# Fitting a minibinder to a HindI-like restriction enzyme domain

A phenylalanine sits in the middle of this binding site, on a helix that also presents valine, leucine and methionine, with acidic residues nearby. It belongs to our target, a bacterial type I restriction enzyme HindI endonuclease subunit-like C-terminal domain-containing protein.

Target sequence: MVKQNPIRLEFYEKYKTIIAEYNAGKDIQAVQKAFDDLCDLMEDDLTPEQERSLREGLDEETLAIYDILKKPSLSAEEEKEVKKVAIETLARLKEEKLKIERWQESTQLKSQVKVMIKNSLYWLPTNAYINDELSNMSLLVYQHVYANYQGAGNSTYGSF

The starting minibinder, 82 residues long: SDEEVRRRYEELRRDVEDLERRLREARRRGDEDELIRSIKEIRELGDQFGSLIERANEEQQKEIADLYISFIEFLIEVFYLN

Structure prediction before any mutation:
Amino acid sequence: MVKQNPIRLEFYEKYKTIIAEYNAGKDIQAVQKAFDDLCDLMEDDLTPEQERSLREGLDEETLAIYDILKKPSLSAEEEKEVKKVAIETLARLKEEKLKIERWQESTQLKSQVKVMIKNSLYWLPTNAYINDELSNMSLLVYQHVYANYQGAGNSTYGSF
Amino acid sequence: SDEEVRRRYEELRRDVEDLERRLREARRRGDEDELIRSIKEIRELGDQFGSLIERANEEQQKEIADLYISFIEFLIEVFYLN
Repeated sequence: MVKQNPIRLEFYEKYKTIIAEYNAGKDIQAVQKAFDDLCDLMEDDLTPEQERSLREGLDEETLAIYDILKKPSLSAEEEKEVKKVAIETLARLKEEKLKIERWQESTQLKSQVKVMIKNSLYWLPTNAYINDELSNMSLLVYQHVYANYQGAGNSTYGSF
Repeated sequence: SDEEVRRRYEELRRDVEDLERRLREARRRGDEDELIRSIKEIRELGDQFGSLIERANEEQQKEIADLYISFIEFLIEVFYLN
């Protein structure tokens, strides 16, 4: 969102013109329009993932876990439970395992991460998830963690 | 009343300043997720500006507009000029 391109620079120059016109004529409606246009631009600049993050109320990091766990048939209450599991699973992994240097190179640590994920997913709503799904989802979560969390608190999403 | 508009203006100014502090810190840390999640709060503050302007007299509208413009310039800086 912070990178520049010609379209954003053109909007910025148009926007400065609108503000200058307000200062010259004191038309507050111009200021209100400028603000609404800025908000529209910020939302239009979102990637599909960022838009979903805004809509779901989860950061991109947690949303990635939630996407693996989410099912189309969940009730609103079940969705809240699944979001909670995604949040807590990631937080616990970060606290206990993902800060460890080179955890990806240790068979023991990799196994411990897999077990921690599997145990964490046991808290998913039992009416919506069966054991075969949990096994598959545990694998997918592990693959995501392996791909994105390099150890020593480093990740695709930043340091922790 | 003029007193109620003033009170709401001070509250709005405080809320804007608090958000600006959080966004400056988020930008400094590279916390893009916090910047994105703030867009909803930014829209809500815009609604408050509009509501307050409708109730304000001409002199009060000028003060409110100055804060509004300052906030807009801050947002452009945080989201597009760094």

The binder's second and third helices surround that phenylalanine, target F35. Each step makes substitutions in the incumbent, the best binder so far. All structures and effects described here are computed predictions about the interface, not measurements.

## Step 1: D33S

Binder D33, in helix 2, rests against target D59 and hydrogen-bonds to the backbone of target E60, close to its negative charge. With serine, predicted binding is unchanged. S33 only grazes D59, so relief from repulsion may offset lost contact. The incumbent stays.

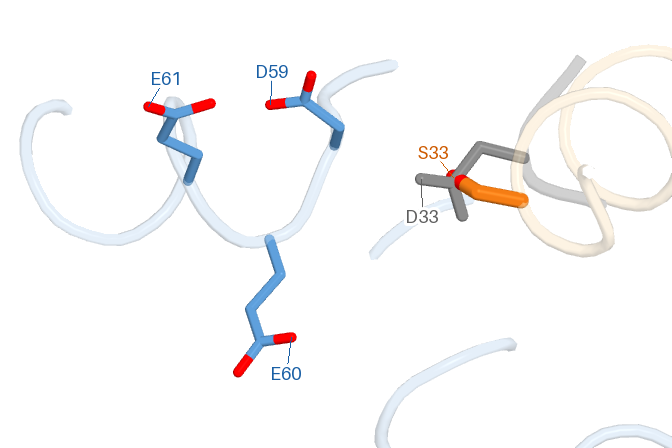
D33S near target D59, E60 and E61, with the old side chain gray, the new one orange and target residues blue. Dashes in these pictures mark polar contacts in a single prediction; the text follows the consensus of the predictions, so the two can differ.

## Step 2: K62R

In helix 3, binder K62 just brushes target Y22. Arginine is predicted to bind about equally well and is not kept. It carries the same charge and makes the same marginal contact.

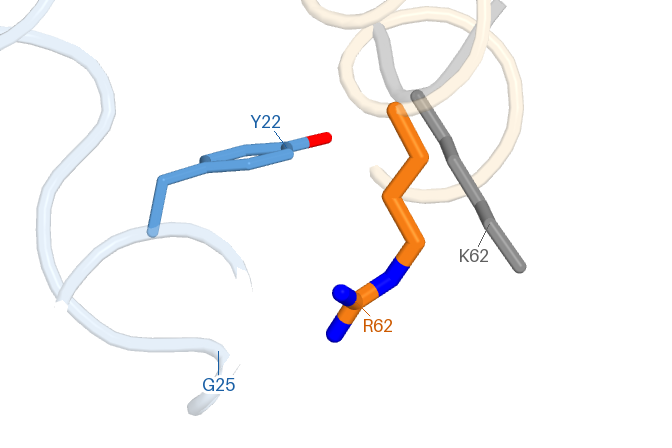
K62R beside target Y22 and G25.

## Step 3: K62Q/L75R/I76M/V78F

Binder L75 and I76 both meet target L38, and I76 also reaches target Y12 and Y15. Binder K62 and V78 skim target Y22 and V2, respectively. The combination is predicted to impair binding severely and is dropped. The variant cannot be placed reliably on the target. Arginine's charge in a hydrophobic patch is a plausible cause, though not an isolated one.

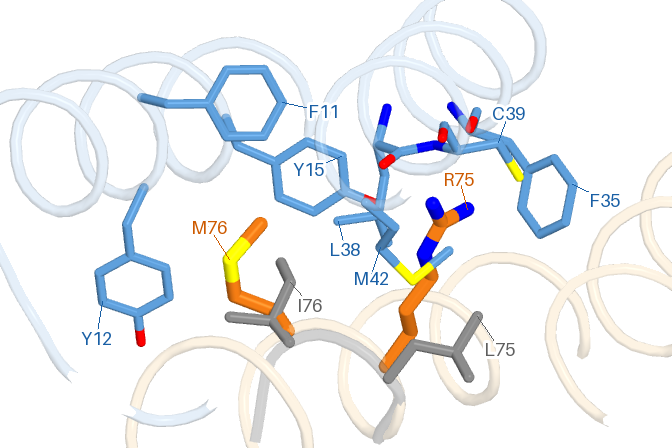
I76M and L75R overlaid on the earlier design's pose, near target Y12, Y15, F35 and L38.

## Step 4: R37L

Binder R37, in helix 2, makes only glancing contact with target L54 and D59. Leucine is predicted to improve binding and joins the incumbent. It lies against the target loop at G57, L58 and D59, while binder I39 gains target L54. A compact nonpolar side chain probably lets this end of the helix settle more snugly.

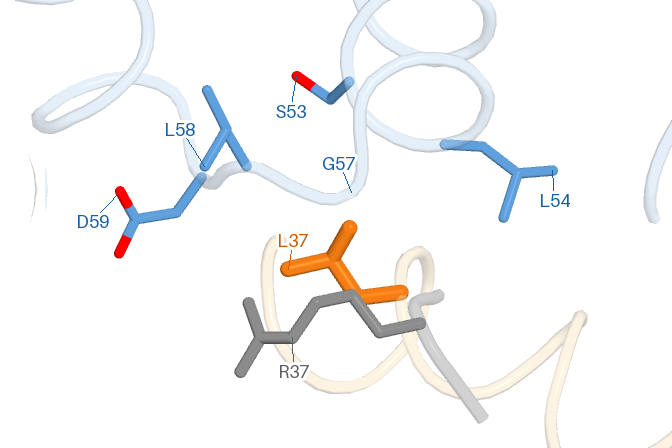
R37L beside target L54, G57, L58 and D59.

## Step 5: D31M

D31 occupies a binder loop and has no lasting contact with the target. Methionine makes no appreciable difference to predicted binding, so aspartate remains. The longer side chain finds no steady partner either.

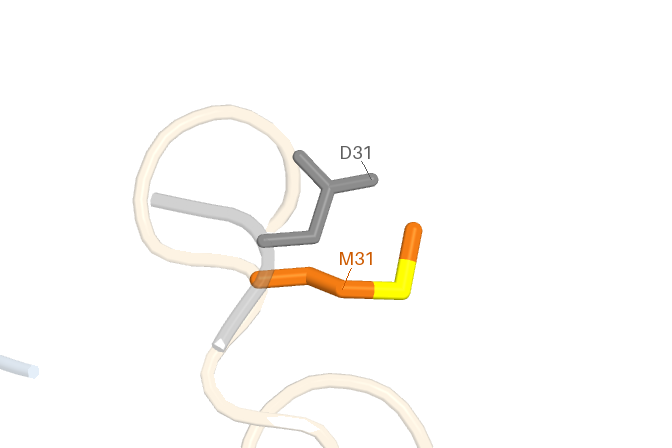
D31M, with no target residue near enough to draw.

## Step 6: G50N/A65V/E73D/F79Y

Binder G50 scarcely reaches target Q32, and binder A65 meets target Y22 and I28. Further along, binder E73 hydrogen-bonds to target Y15, and binder F79 leans on target M42. The modelled interface improves, and all four substitutions carry forward.

N50 now touches and hydrogen-bonds to Q32, and V65 adds target V31. D73 and Y79 keep their predecessors' partners. Filling gaps at 50 and 65 could explain the gain, but neither substitution is tested alone.

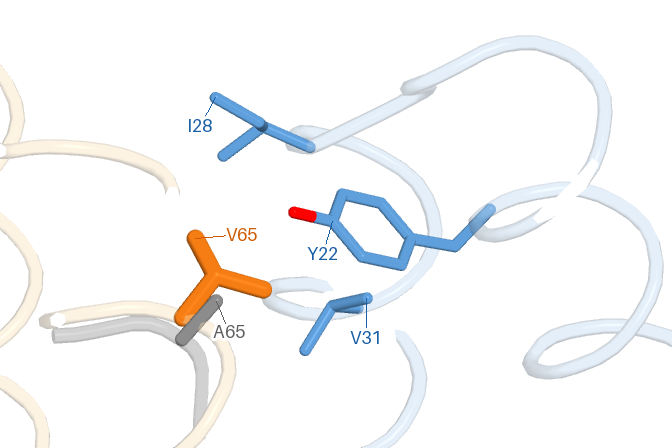
A65V among target Y22, I28 and V31.

## Step 7: D33P/K62E/V65A/L81M

Binder D33 touches target D59, K62 grazes target Y22, V65 covers target Y22, I28 and V31, and L81 meets target V2. Predicted binding holds level, leaving the incumbent in place.

P33 barely reaches D59, E62 skims target Y22 and K26, A65 loses V31, and M81 shifts to target Y12. Elsewhere, binder E32 hydrogen-bonds to target Q50 and binder I53 gains target Q32. Gains and losses may cancel, or valine at 65 may matter little.

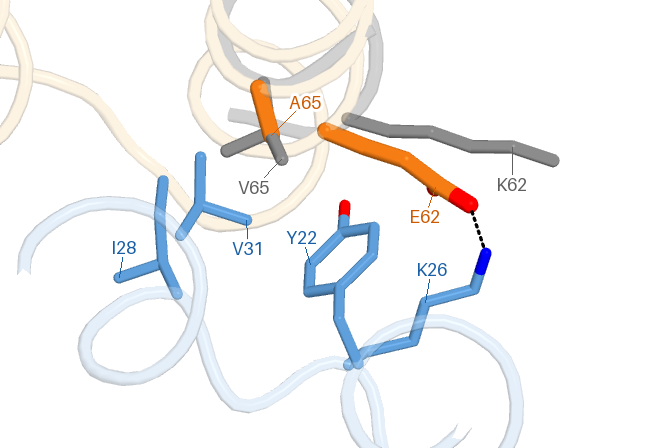
V65A and K62E near target Y22, K26, I28 and V31.

## Step 8: I42L/K62Y/D66V/L75Y

Binder I42 sits against target F35 and M42, and L75 against target L38. Binder K62 and D66 brush target Y22. This variant is predicted to bind far worse and is discarded.

Y75 spreads across target F35, L38, C39 and M42, but L42 hardly reaches F35, Y62 stays marginal and V66 has no steady partner. Binder V65 and I69 both lose target V31, and I76 loses target F11. The bulky tyrosine at 75 may prop the surfaces apart, gaining contacts at its neighbours' expense.

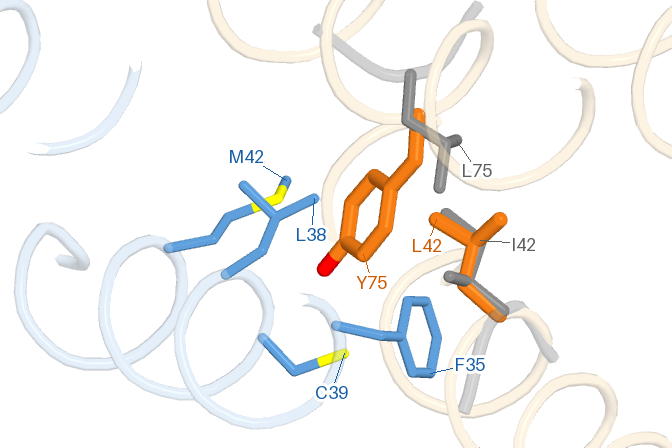
L75Y and I42L against target F35, L38, C39 and M42.

## Step 9: I53V

Binder I53 rests on target I28. Shortening it to valine leaves predicted binding about the same. V53 still reaches I28, suggesting that the extra carbon is dispensable here. The incumbent keeps isoleucine.

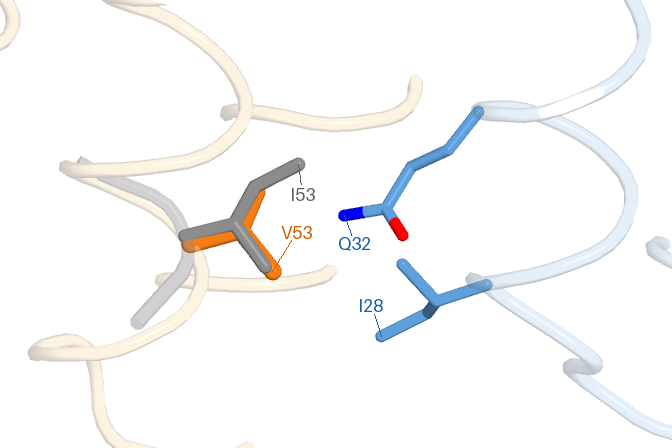
I53V beside target I28 and Q32.

## Step 10: I42L

Binder I42, which bridges target F35 and M42, now changes alone. Predicted binding is unchanged, and leucine is not adopted. L42 retains only the M42 contact. This substitution by itself therefore does not explain step 8.

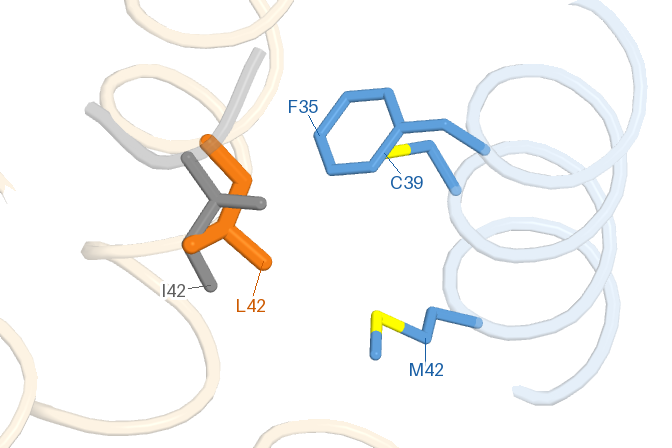
I42L near target F35, C39 and M42.

## Step 11: F71E

Binder F71 lies against target F35. With glutamate, the modelled interface neither improves nor deteriorates, so phenylalanine stays. E71 only grazes F35, but binder L75 picks up that ring, perhaps compensating.

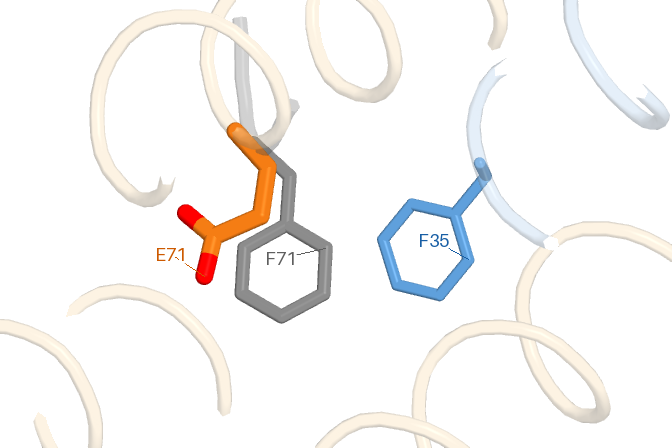
F71E beside target F35.

## Step 12: Q61N

Binder Q61 touches target I28. Asparagine is predicted to bind similarly and is set aside. The shorter amide preserves the contact, so exact length seems unimportant.

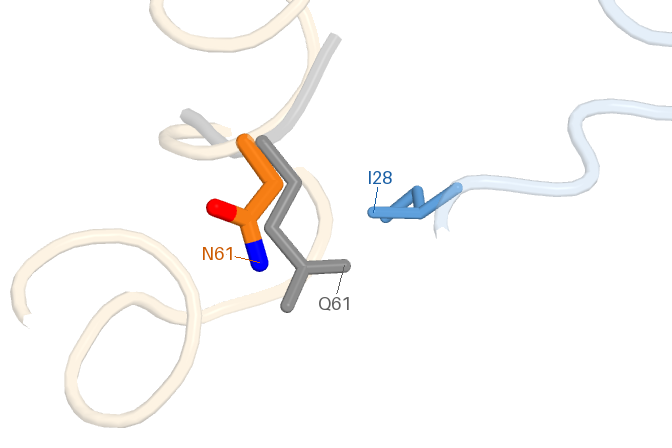
Q61N next to target I28.

## Step 13: I76T/Y80F

Binder I76 nestles among target F11, Y12, Y15 and L38. Binder Y80 contacts target V2, R8, L38, L41 and M42, and hydrogen-bonds to target D45 and the M42 backbone. Predicted binding is reduced, and the pair is rejected.

T76 keeps only Y12, while F80 retains most of the packing but neither hydrogen bond. Binder V65 also loses target V31. The smaller, more polar threonine, the missing tyrosine hydroxyl, or both could be responsible.

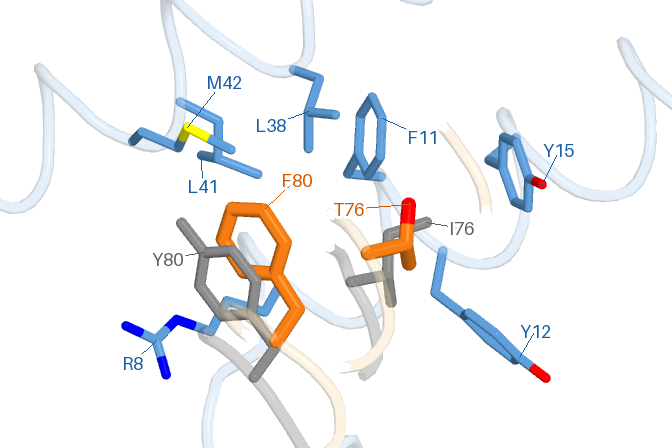
Y80F and I76T among target R8, Y12, Y15, L38, L41 and M42.

## Step 14: E32D/I36L

Binder E32 just reaches target Q50, while binder I36 sits on target L46 and Q50. The modelled interface deteriorates, so the incumbent stands. D32 has no steady contact, and although L36 keeps both partners, binder I39 loses L46. Leucine's different branching may disturb its neighbour, but the shortened acid could also contribute.

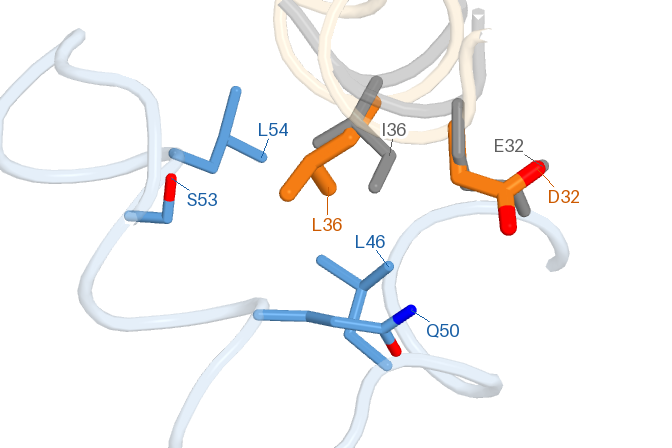
I36L and E32D near target L46, Q50, S53 and L54.

## Step 15: I36V/Y68Q

Binder I36 again starts on target L46 and Q50, and binder Y68 spans target V31, Q32 and F35. The variant is predicted to bind better and becomes the incumbent.

V36 adds target L54, whereas Q68 keeps only F35. Binder R27, I53 and I76 gain target K3, Q32 and I7, respectively, while I76 loses target F11 and binder Y80 loses target R8 and L38. Smaller side chains may let the binder reseat itself, though neither substitution can take sole credit.

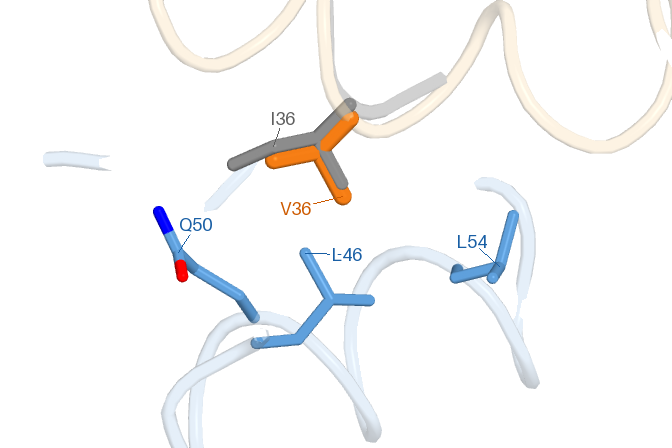
I36V against target L46, Q50 and L54.

## Step 16: V36A/I39Y/I53V/D66R

Binder V36 touches target L46, Q50 and L54, and I39 fits among target M42, E43, L46 and L54. Binder I53 meets target I28 and Q32, and D66 skims target Y22. Predicted binding falls sharply, and none of the four is kept.

A36 retains only Q50, V53 only I28, and R66 has no stable partner. Y39 keeps isoleucine's neighbours, but binder R27 and D33 lose target K3 and D59, respectively. Despite a few new contacts elsewhere, too little bulk at 36 beside too much at 39 may spoil the fit.

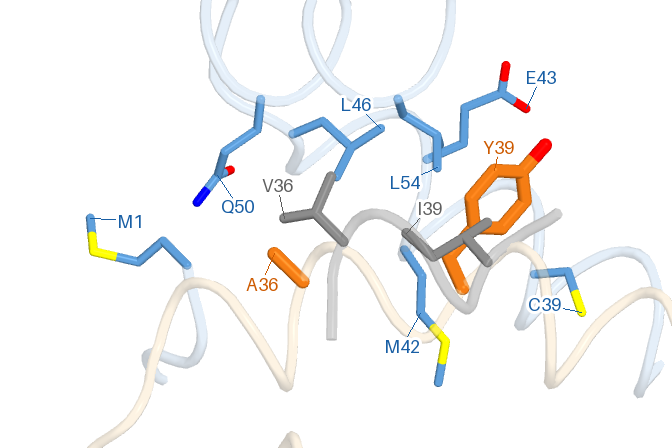
I39Y and V36A among target M42, E43, L46, Q50 and L54.

## Step 17: I72M

Binder I72 contacts target Y15 and F35. Methionine leaves predicted binding essentially where it is and is not carried forward. M72 adds target A34 and L38, so the contacts alone do not explain the lack of change.

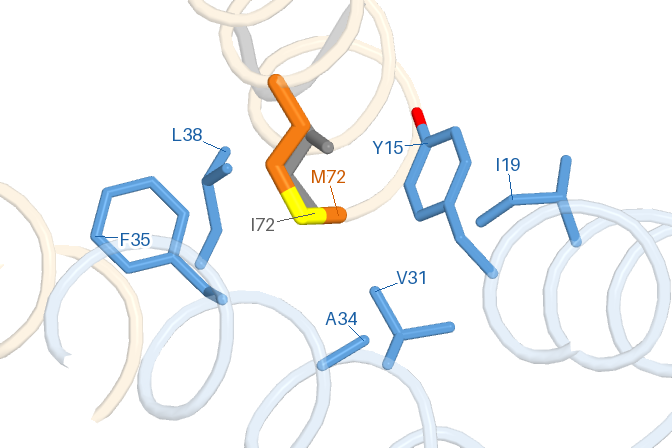
I72M among target Y15, A34, F35 and L38.

## Step 18: N50T

Binder N50 rests against target Q32 and hydrogen-bonds to it. Threonine is predicted to bind comparably, and asparagine stays. T50 preserves the hydrogen bond, which may be enough here.

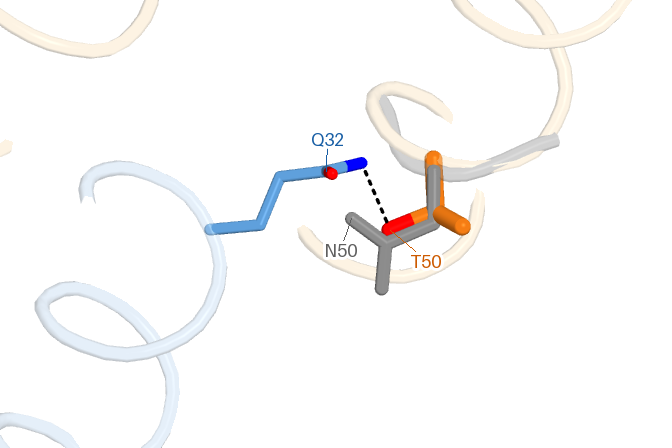
N50T beside target Q32.

## The final design: I36V/R37L/G50N/A65V/Y68Q/E73D/F79Y

The best design is the incumbent from step 15, which includes the substitutions from steps 4 and 6. It has a confidently modelled interface and is predicted to bind far better than the start.

Final sequence: SDEEVRRRYEELRRDVEDLERRLREARRRGDEDELVLSIKEIRELGDQFNSLIERANEEQQKEIVDLQISFIDFLIEVYYLN

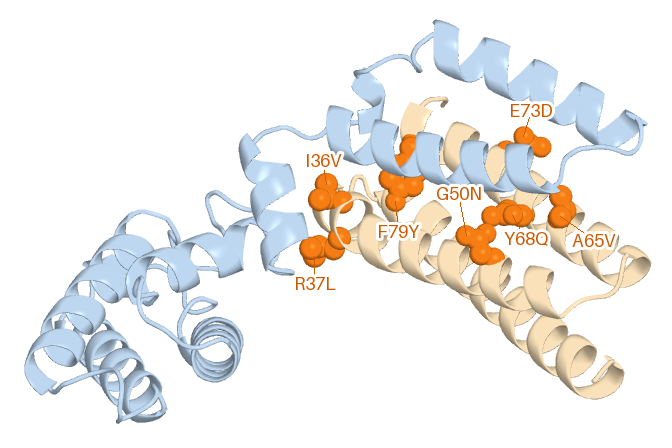
The final complex, with the target pale blue, the binder pale orange and side chains that differ from the start as orange spheres.

## What this target wants

The predictions favor medium-sized hydrophobic side chains around target F35, L38 and M42, supplied by binder positions 39, 42, 72, 75 and 76. Binder V65 and I69 extend that surface to target Y22 and V31. Leucine at 37, against the target loop, is the only gain traced to a single substitution. Valine at 36 and glutamine at 68 are favored together.

Polar contacts border this core. The favored design has tyrosine at 80 for target D45, an acid at 73 for target Y15, and a small hydrogen-bonding residue at 50 for target Q32. Binder R43 forms salt bridges with target D40 and E43, although it is never varied.

The predictions argue against arginine or tyrosine at 75, alanine at 36 with tyrosine at 39, and the pairs I76T/Y80F and E32D/I36L. All of these warnings come from combined substitutions. Across the modelled interface, how well neighbouring side chains fit together appears to matter more than how much any one of them touches.